# Side-chain swaps in an antibody Fv against a DUF4325 protein

The target is a DUF4325 domain-containing protein from Alphaproteobacteria.

Target sequence: MTEAIRISIAEDFSAYPIGRDETDSVESNGKKFRVEFLAPALEQAKADGTQVIVSFEGVESFGSSFLEEAFGGLVRKEGWKSSDLKKFMKIDYDWPGYARFERRLWKHVESAKPDN

Starting Fv, each chain numbered sequentially: VH: DVQLQESGPSLVKPSQTLSLTCSVTGDSVSSGSWSWIRKFPGNRLEYMGYVTYSGITFYNPSLKSRISITRDTSKNQYYLDLNSVTTEDTATYYCANRSLDYWGQGTLVTVSA VL: DIVLTQSPATLSVTPGNSVSLSCRASQSVDDLLHWYQQKSHESPRLLIKYASERESGIPSRFRGRGRGTRFRLSINSVETEDFGMYFCQQDETRIATFGGGTKLEIK

In silico complex, binder last:
């Protein structure tokens, strides 16, 4: 049985993710999270027939720019279809207040179009 | 299939520390977030605080100088310490996960001289 | 603190009739409002999450509505097993708050 790939945004990346790219934040931006953590994990999960579980727990707050660049960018820049992301990616959290950010995340994913 | 069970003293004297244990089965303490809630006489519920799977704590401001929530992942337990109790702390204490969909059965703690 | 005010404090009903319970928040909690039932000598039981989503195993006679500051829990055709306390709870803040409860009792 192939186990899911877990990413904790707070523990593996930043408890204070902010901004779209390095002009907004050098270490905590959505492009960096997508490129260094999220996209590689999703490619591996697809190859392995498993899922990526992305935990929101521990993150103070999410900006819309971070969520759009990290997750909408999977569609815009990394060639994912939103339907496939629903299959291969799960969002996980214990505090129910994170539900608003998950809803925004999926709105960004569903409204995103390939940049090219 | 997550189960939680409170244990600890049923009687505590004023000025002492109230210490309770929650034993978790069916899930790992290290993979979830865990709460303490109390119900006062008269049916008032108060959310006391929680600890995240990574050990970060959030406490009710009304209690923050007196409350401590800790974990022991090797025993699959988490704990409540409430310092300097008074008779106003008499309540039924519940442990629960943070989503509050799994609750222990509760334990009545009376603070009395 | 976000204060949740439940009304009425007590609601007497004959089994078979329908009732509606109110929860009002002192400021917007979006849809982050949940409903619990607590019977005598039991722990709270989650009924409705996110204002309108029934928890698994909850009968369809329970229905939640609302957003922002005004929320209602409806129980269509109350059954004898439904009597007890009902609480609302908000998750807009890290530290949850609960309403004062509505006691549903037999008329």
């Amino acid at each position: 049985m192939t186990e899911a790939i877990r990413i904790s945004i707070a523990e593996d990346f930043s408890a204070y993710p902010i901004g779209r790219d390095e002009t907004d934040s050098v270490e905590s931006n959505g492009k960096k999270f997508r490129v260094e953590f999220l996209a590689p994990a999703l490619e591996q999960a697809k190859a392995d027939g498993t899922q990526v579980i992305v935990s929101f727990e521990g993150v103070e707050s999410f900006g819309s720019s971070f969520l759009e660049e990290a997750f909408g960018g999977l569609v815009r820049k990394e060639g994912w279809k939103s339907s496939d992301l629903k299959k291969f990616m799960k969002i996980d959290y214990d505090w129910p207040g994170y539900a608003r950010f998950e809803r925004r995340l999926w709105k960004h994913v569903e409204s995103a179009k390939p940049d090219n | 299939d997550v189960q939680l069970q409170e244990s600890g003293p049923s009687l505590v004297k004023p000025s002492q520390t109230l210490s309770l244990t929650c034993s978790v089965t069916g899930d790992s303490v290290s993979s979830g977030s865990w709460s303490w809630i109390r119900k006062f006489p008269g049916n008032r519920l108060e959310y006391m605080g929680y600890v995240t799977y990574s050990g970060i704590t959030f406490y009710n401001p009304s209690l923050k100088s007196r409350i401590s929530i800790t974990r022991d992942t090797s025993k699959n337990q988490y704990y409540l310490d409430l310092n300097s109790v008074t008779t106003e702390d008499t309540a039924t204490y519940y442990c629960a996960n943070r989503s509050l969909d799994y609750w222990g059965q509760g334990t009545l703690v009376t603070v009395s001289a | 603190d976000i204060v949740l005010t439940q009304s009425p404090a007590t609601l007497s009903v004959t089994p078979g009739n329908s009732v509606s319970l109110s929860c009002r928040a002192s400021q917007s909690v979006d849809d982050l409002l949940h409903w619990y039932q607590q019977k005598s000598h039991e722990s709270p039981r989650l009924l409705i999450k996110y204002a309108s989503e029934r928890e698994s195993g909850i009968p369809s006679r329970f229905r939640g509505r609302g957003r922002g500051t005004r929320f209602r829990l409806s129980i269509n055709s109350v059954e004898t097993e439904d009597f007890g306390m009902y609480f609302c709870q908000q998750d807009e803040t890290r530290i949850a708050t609960f309403g004062g409860g509505t006691k549903l009792e037999i008329k």

All structures and binding outcomes here are computed predictions, not measurements.

## Heavy Gly32Arg

Heavy Gly32, in CDR-H1, only grazes target Asp94. Gly32Arg is predicted to render the binder more potent than the starting design. The arginine forms salt bridges with target Asp92 and Asp94, so complementary charge probably explains the gain. This mutant becomes the reference, the best design so far, on which further swaps are made.

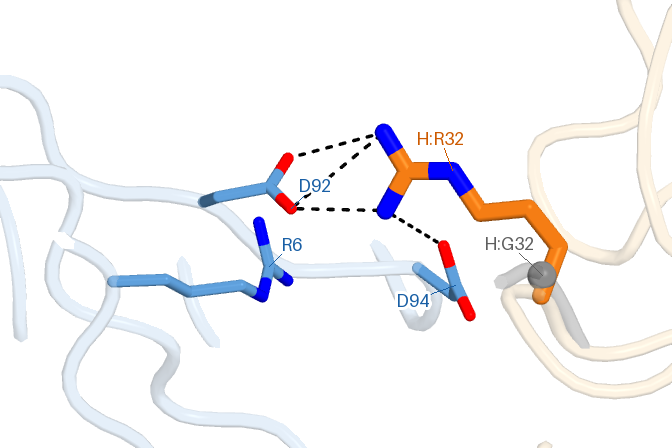
Heavy Gly32Arg, with the old residue gray, the new orange, and target Arg6, Asp92 and Asp94 blue. Dashes in these pictures mark polar contacts in a single prediction; the text follows the consensus of the predictions, so the two can differ.

## Light Glu92Gln

Light Glu92, in CDR-L3, forms a salt bridge with target Arg100. As far as predicted binding goes, Glu92Gln is neutral, and the reference stands. Glutamine hydrogen-bonds to the same arginine, which may compensate for the lost charge pair.

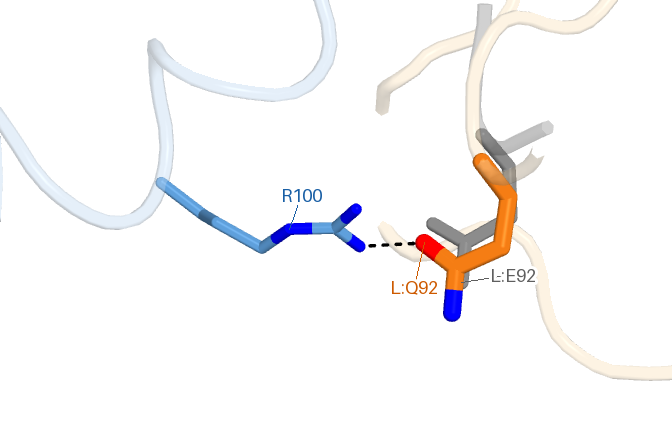
Light Glu92Gln beside target Arg100.

## Heavy Arg98Leu

Heavy Arg98, in CDR-H3, rests against target Asp94 and Trp95. The leucine mutant is predicted to bind less strongly than the reference and is dropped. Leucine touches both residues, but heavy Arg32 loses its salt bridges and heavy Ser99 its hydrogen bond to the target Asp94 backbone. Arginine may therefore help position its neighbors against this acidic loop.

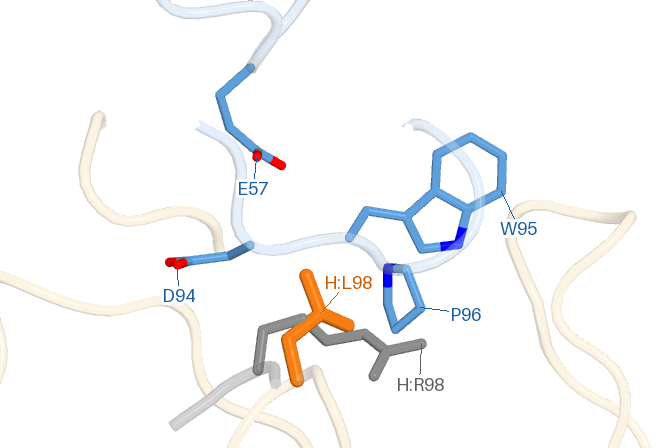
Heavy Arg98Leu with target Glu57, Asp94, Trp95 and Pro96.

## Heavy Phe58Lys

Heavy Phe58, in CDR-H2, makes no lasting contact with the target. Phe58Lys raises the binder's predicted potency and is carried forward. Lysine forms a salt bridge with target Glu60, suggesting that a polar side chain suits this acidic neighborhood better than an aromatic ring.

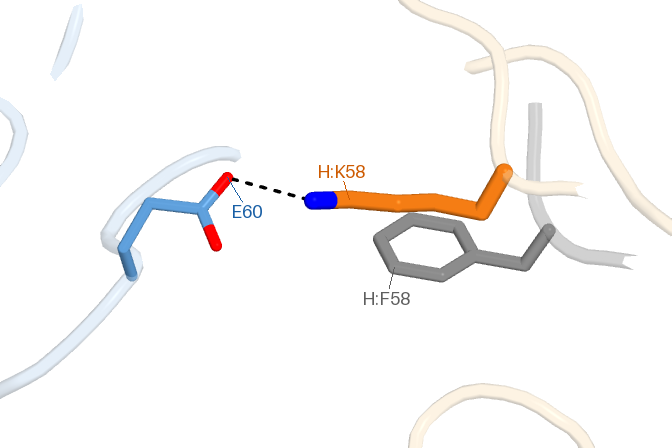
Heavy Phe58Lys beside target Glu60.

## Heavy Tyr53Gly

Heavy Tyr53, in CDR-H2, hydrogen-bonds to target Ser8 and lies against Glu11 and Glu57. For modelled binding, Tyr53Gly is neutral, so tyrosine stays. Glycine keeps none of these contacts, which implies that they contribute little overall.

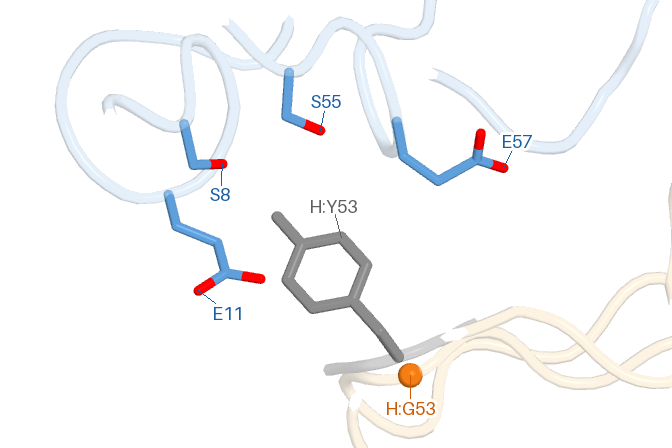
Heavy Tyr53Gly with target Ser8, Glu11, Ser55 and Glu57.

## Heavy Arg32Tyr

Heavy Arg32 pairs with target Asp92 and Asp94. The tyrosine mutant is expected to bind less strongly than the reference, and arginine is retained. Tyrosine only brushes target Asp94. Added CDR-H2 contacts do not make up the loss, so this site appears to need charge more than bulk.

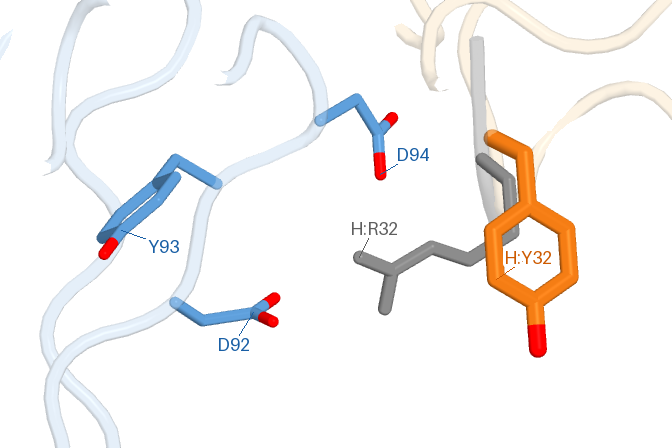
Heavy Arg32Tyr with target Asp92, Tyr93 and Asp94.

## Heavy Ser54Glu

Heavy Ser54, in CDR-H2, hydrogen-bonds to target Glu11. Ser54Glu renders the binder less potent in the prediction and is set aside. Glutamate gains a hydrogen bond to target Ser8 as heavy Tyr53 loses its own. It also brings a negative charge close to target Glu11, and repulsion is the likely cost.

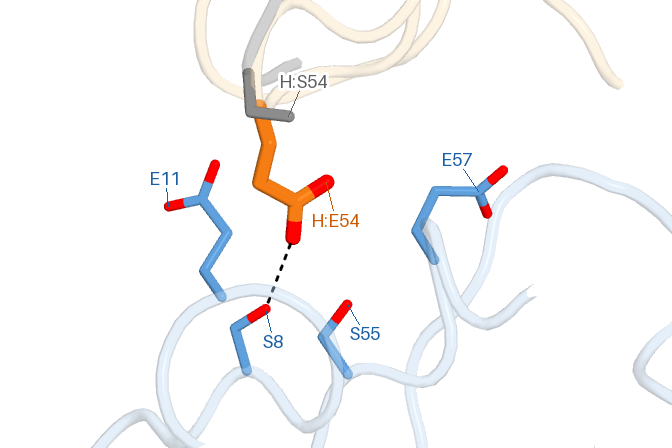
Heavy Ser54Glu with target Ser8, Glu11, Ser55 and Glu57.

## Heavy Ile56Lys/light Arg94Phe

Heavy Ile56, in CDR-H2, has no steady partner. Light Arg94, in CDR-L3, touches target Trp95 and hydrogen-bonds to Tyr98 and the backbone of Val59 and Glu60. For predicted binding, heavy Ile56Lys/light Arg94Phe is beneficial, and both swaps enter the reference.

Lysine forms a salt bridge with target Glu11, while phenylalanine settles against target Glu60, Trp95 and Tyr98. Charge pairing and aromatic packing plausibly outweigh the lost hydrogen bonds, which include those from the backbone of light Asp91 and Thr93 to target Trp95. Neither swap can be credited alone.

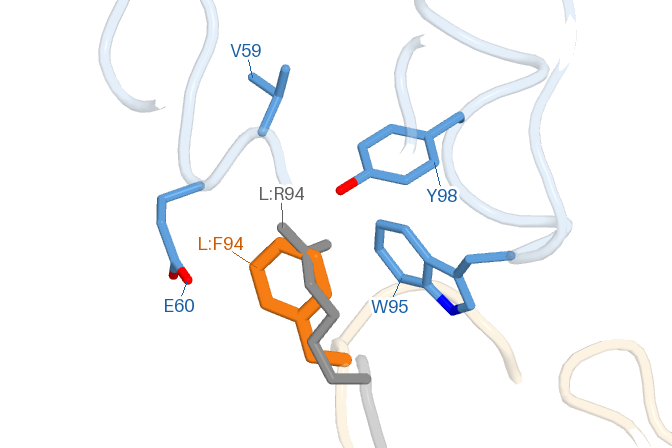
Light Arg94Phe with target Val59, Glu60, Trp95 and Tyr98.

## Heavy Ser54Lys

Heavy Ser54 now both packs against and hydrogen-bonds to target Glu11. The lysine mutant is predicted to bind about as strongly as the reference and is not kept. It touches Glu11 without forming a salt bridge, perhaps because heavy Lys56 already supplies one.

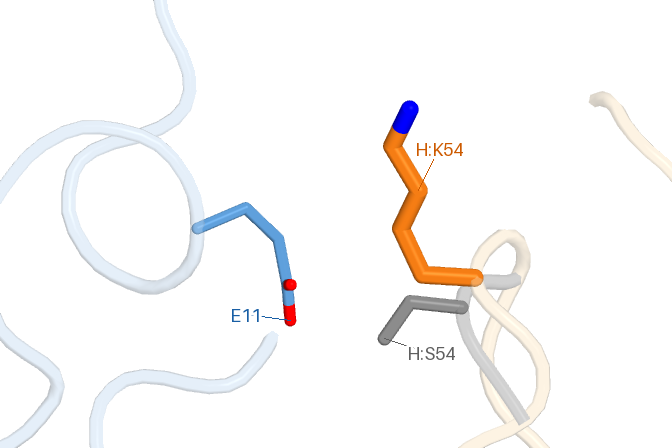
Heavy Ser54Lys beside target Glu11.

## Light Leu32Glu/Asp91Trp

Light Leu32, in CDR-L1, lies against target Gly97 and Arg100. Light Asp91, in CDR-L3, contacts target Trp95 and Pro96, hydrogen-bonding to Trp95 and, through its backbone, to Arg100. Leu32Glu/Asp91Trp lowers the binder's computed potency and is discarded.

Glutamate touches only target Arg100, and tryptophan keeps the packing at its position without the hydrogen bonds. Lost nonpolar contact or excess bulk at the start of the target helix could be responsible, but the two effects cannot be separated.

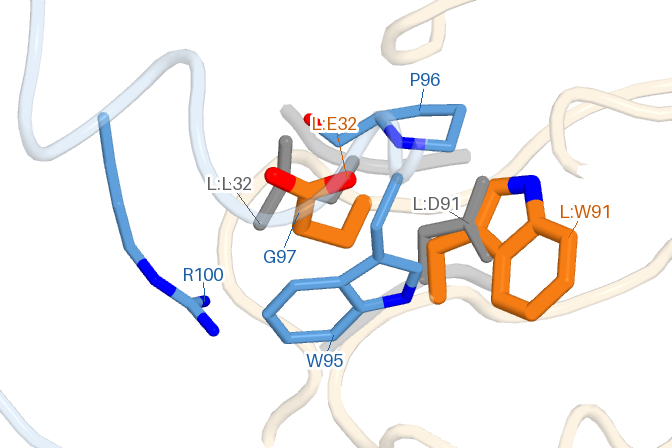
Light Leu32Glu/Asp91Trp with target Trp95, Pro96, Gly97 and Arg100.

## Heavy Arg98Phe

Heavy Arg98 still sits against target Asp94 and Trp95. As far as predicted binding goes, Arg98Phe is severely detrimental, and arginine stays. The mutant cannot be placed reliably on the target, so no contacts explain the loss. A rigid, uncharged ring may be a poor substitute for a flexible cation here.

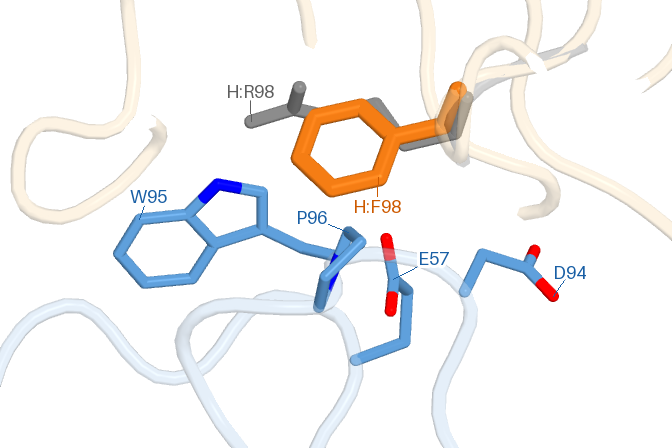
Heavy Arg98Phe overlaid on the reference pose, with target Glu57, Asp94, Trp95 and Pro96.

## Light Asp31Phe

Light Asp31, in CDR-L1, forms a salt bridge with target Arg103. The phenylalanine mutant is modelled to bind about as strongly as the reference, which is unchanged. The ring lies along the target helix at Ala99, Arg100 and Arg103, and light Glu53 takes over the salt bridge, apparently an even trade.

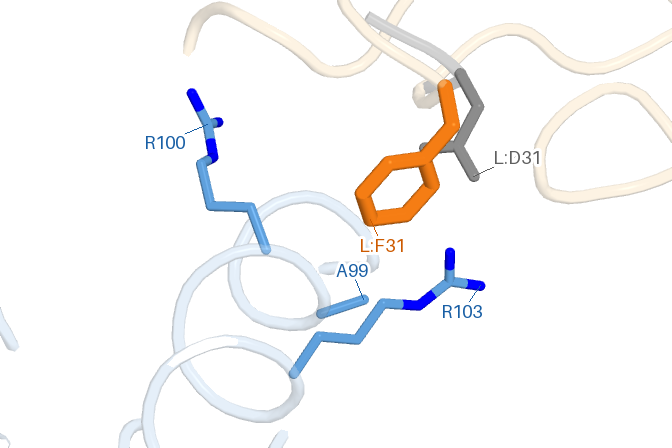
Light Asp31Phe with target Ala99, Arg100 and Arg103.

## Heavy Tyr53Asp/light Asp91Leu

Heavy Tyr53 contacts target Ser8, Glu11 and Glu57, while light Asp91 contacts target Trp95, Pro96 and Arg100. Swapping them for aspartate and leucine leaves predicted potency about the same, and neither is adopted.

The new aspartate only skims target Glu57. Leucine loses target Trp95 but keeps the Pro96 packing and the backbone bond to Arg100. Heavy Ser99 regains its bond to the target Asp94 backbone and light His34 meets target Pro96, possibly offsetting the losses.

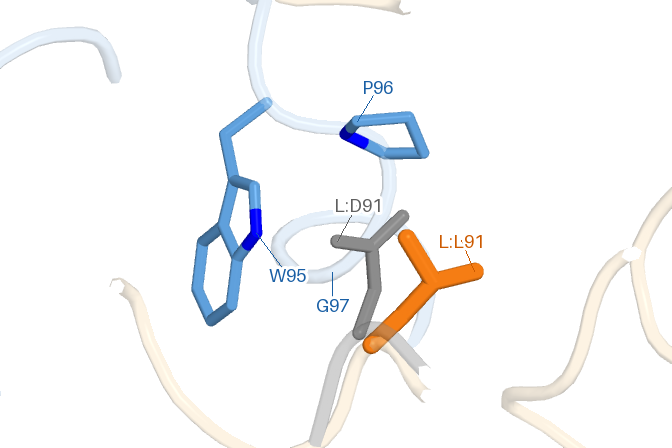
Light Asp91Leu with target Trp95, Pro96 and Gly97.

## Heavy Ser54Ile

Heavy Ser54 hydrogen-bonds to target Glu11 in the reference. For computed binding, Ser54Ile is neutral, and serine remains. Isoleucine packs against Glu11 without that bond, suggesting that the hydroxyl is dispensable.

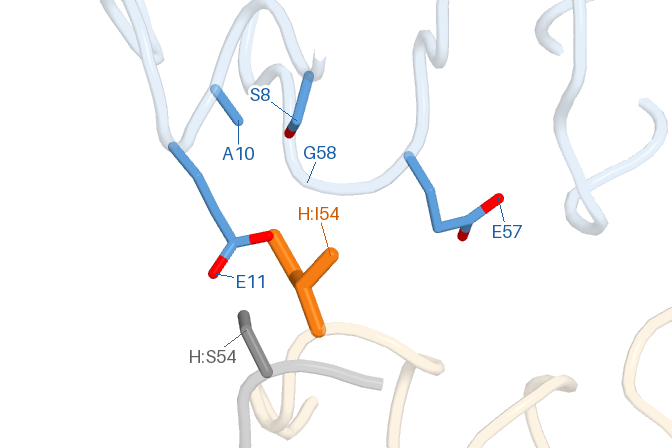
Heavy Ser54Ile with target Ser8, Ala10, Glu11, Glu57 and Gly58.

## Heavy Ser54Lys/Arg98His

Heavy Ser54 meets target Glu11, and heavy Arg98 meets target Asp94 and Trp95. The Ser54Lys/Arg98His mutant is predicted to bind far less strongly than the reference and is rejected. No dependable arrangement of the complex emerges to supply contacts. Since Ser54Lys alone is neutral, the likely cause is histidine, which is shorter than arginine and mostly uncharged.

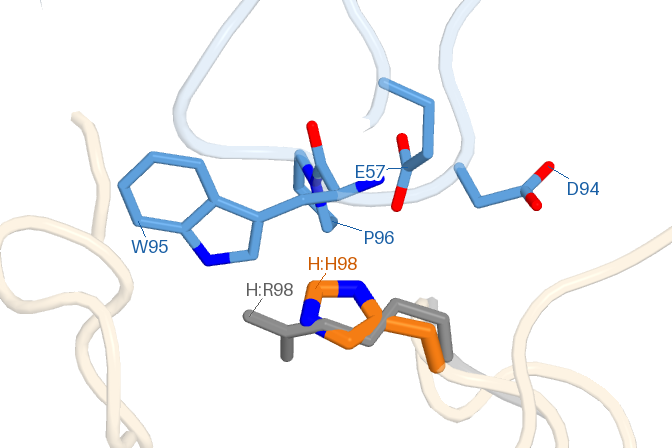
Heavy Arg98His overlaid on the reference pose, with target Glu57, Asp94, Trp95 and Pro96.

## Heavy Lys58Ser

Heavy Lys58 pairs with target Glu60. Lys58Ser is predicted to render the binder neither more nor less potent, so lysine stays. Serine makes no persistent contact, and the salt bridge thus seems dispensable in this reference. The earlier gain here may owe something to removing phenylalanine.

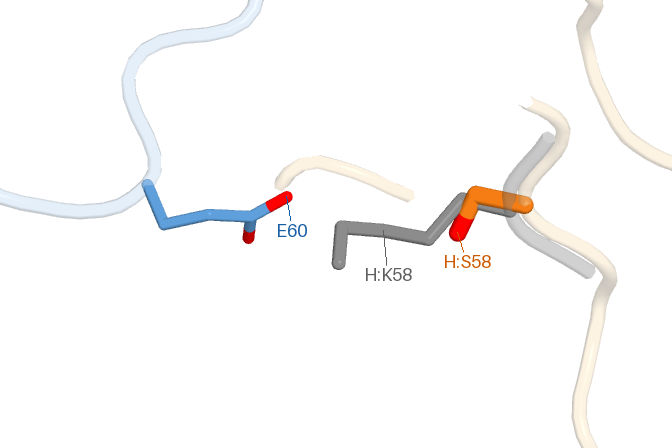
Heavy Lys58Ser beside target Glu60.

## Heavy Lys58Arg

Heavy Lys58, still paired with target Glu60, is swapped for arginine. The mutant is expected to bind about as strongly as the reference and is not carried forward. Arginine preserves the salt bridge, consistent with a site that accepts several polar side chains.

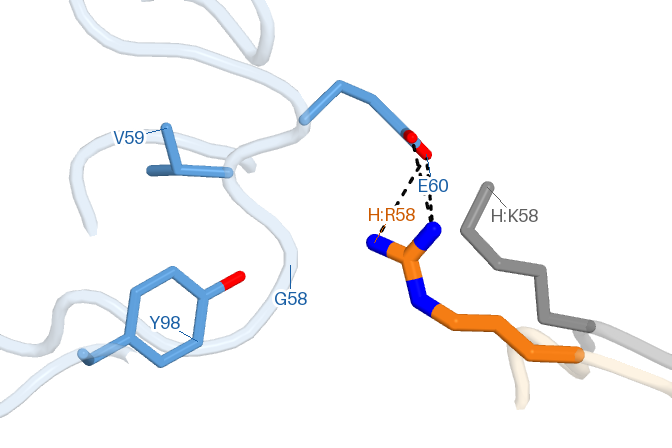
Heavy Lys58Arg with target Gly58, Val59, Glu60 and Tyr98.

## The resulting design and what the target wants

The best design combines heavy Gly32Arg/Ile56Lys/Phe58Lys with light Arg94Phe. It is predicted to bind far better than the starting Fv, and its interface is modelled with confidence.

Final sequences: VH: DVQLQESGPSLVKPSQTLSLTCSVTGDSVSSRSWSWIRKFPGNRLEYMGYVTYSGKTKYNPSLKSRISITRDTSKNQYYLDLNSVTTEDTATYYCANRSLDYWGQGTLVTVSA VL: DIVLTQSPATLSVTPGNSVSLSCRASQSVDDLLHWYQQKSHESPRLLIKYASERESGIPSRFRGRGRGTRFRLSINSVETEDFGMYFCQQDETFIATFGGGTKLEIK

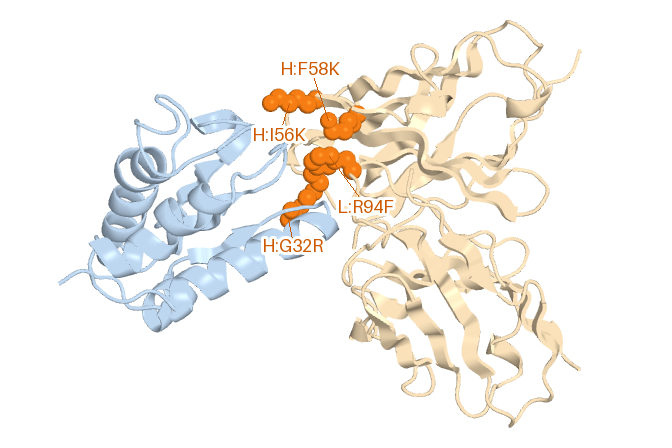
The whole final complex, with the target pale blue, the binder pale orange, and side chains that differ from the start as orange spheres.

The predictions favor a heavy chain that brings positive charge to the target's acidic residues. The clearest preferences are arginine at heavy 32, facing target Asp92 and Asp94, and arginine at heavy 98, against target Asp94 and Trp95. Lysine at heavy 56, by target Glu11, and phenylalanine at light 94, by target Trp95 and Tyr98, are favored as a pair. Heavy 58 does about equally well with lysine, arginine or serine, while heavy 53, light 31 and light 92 tolerate the swaps tried.

The predictions disfavor tyrosine at heavy 32, an acid at heavy 54, the light Leu32Glu/Asp91Trp combination and, above all, replacing heavy Arg98.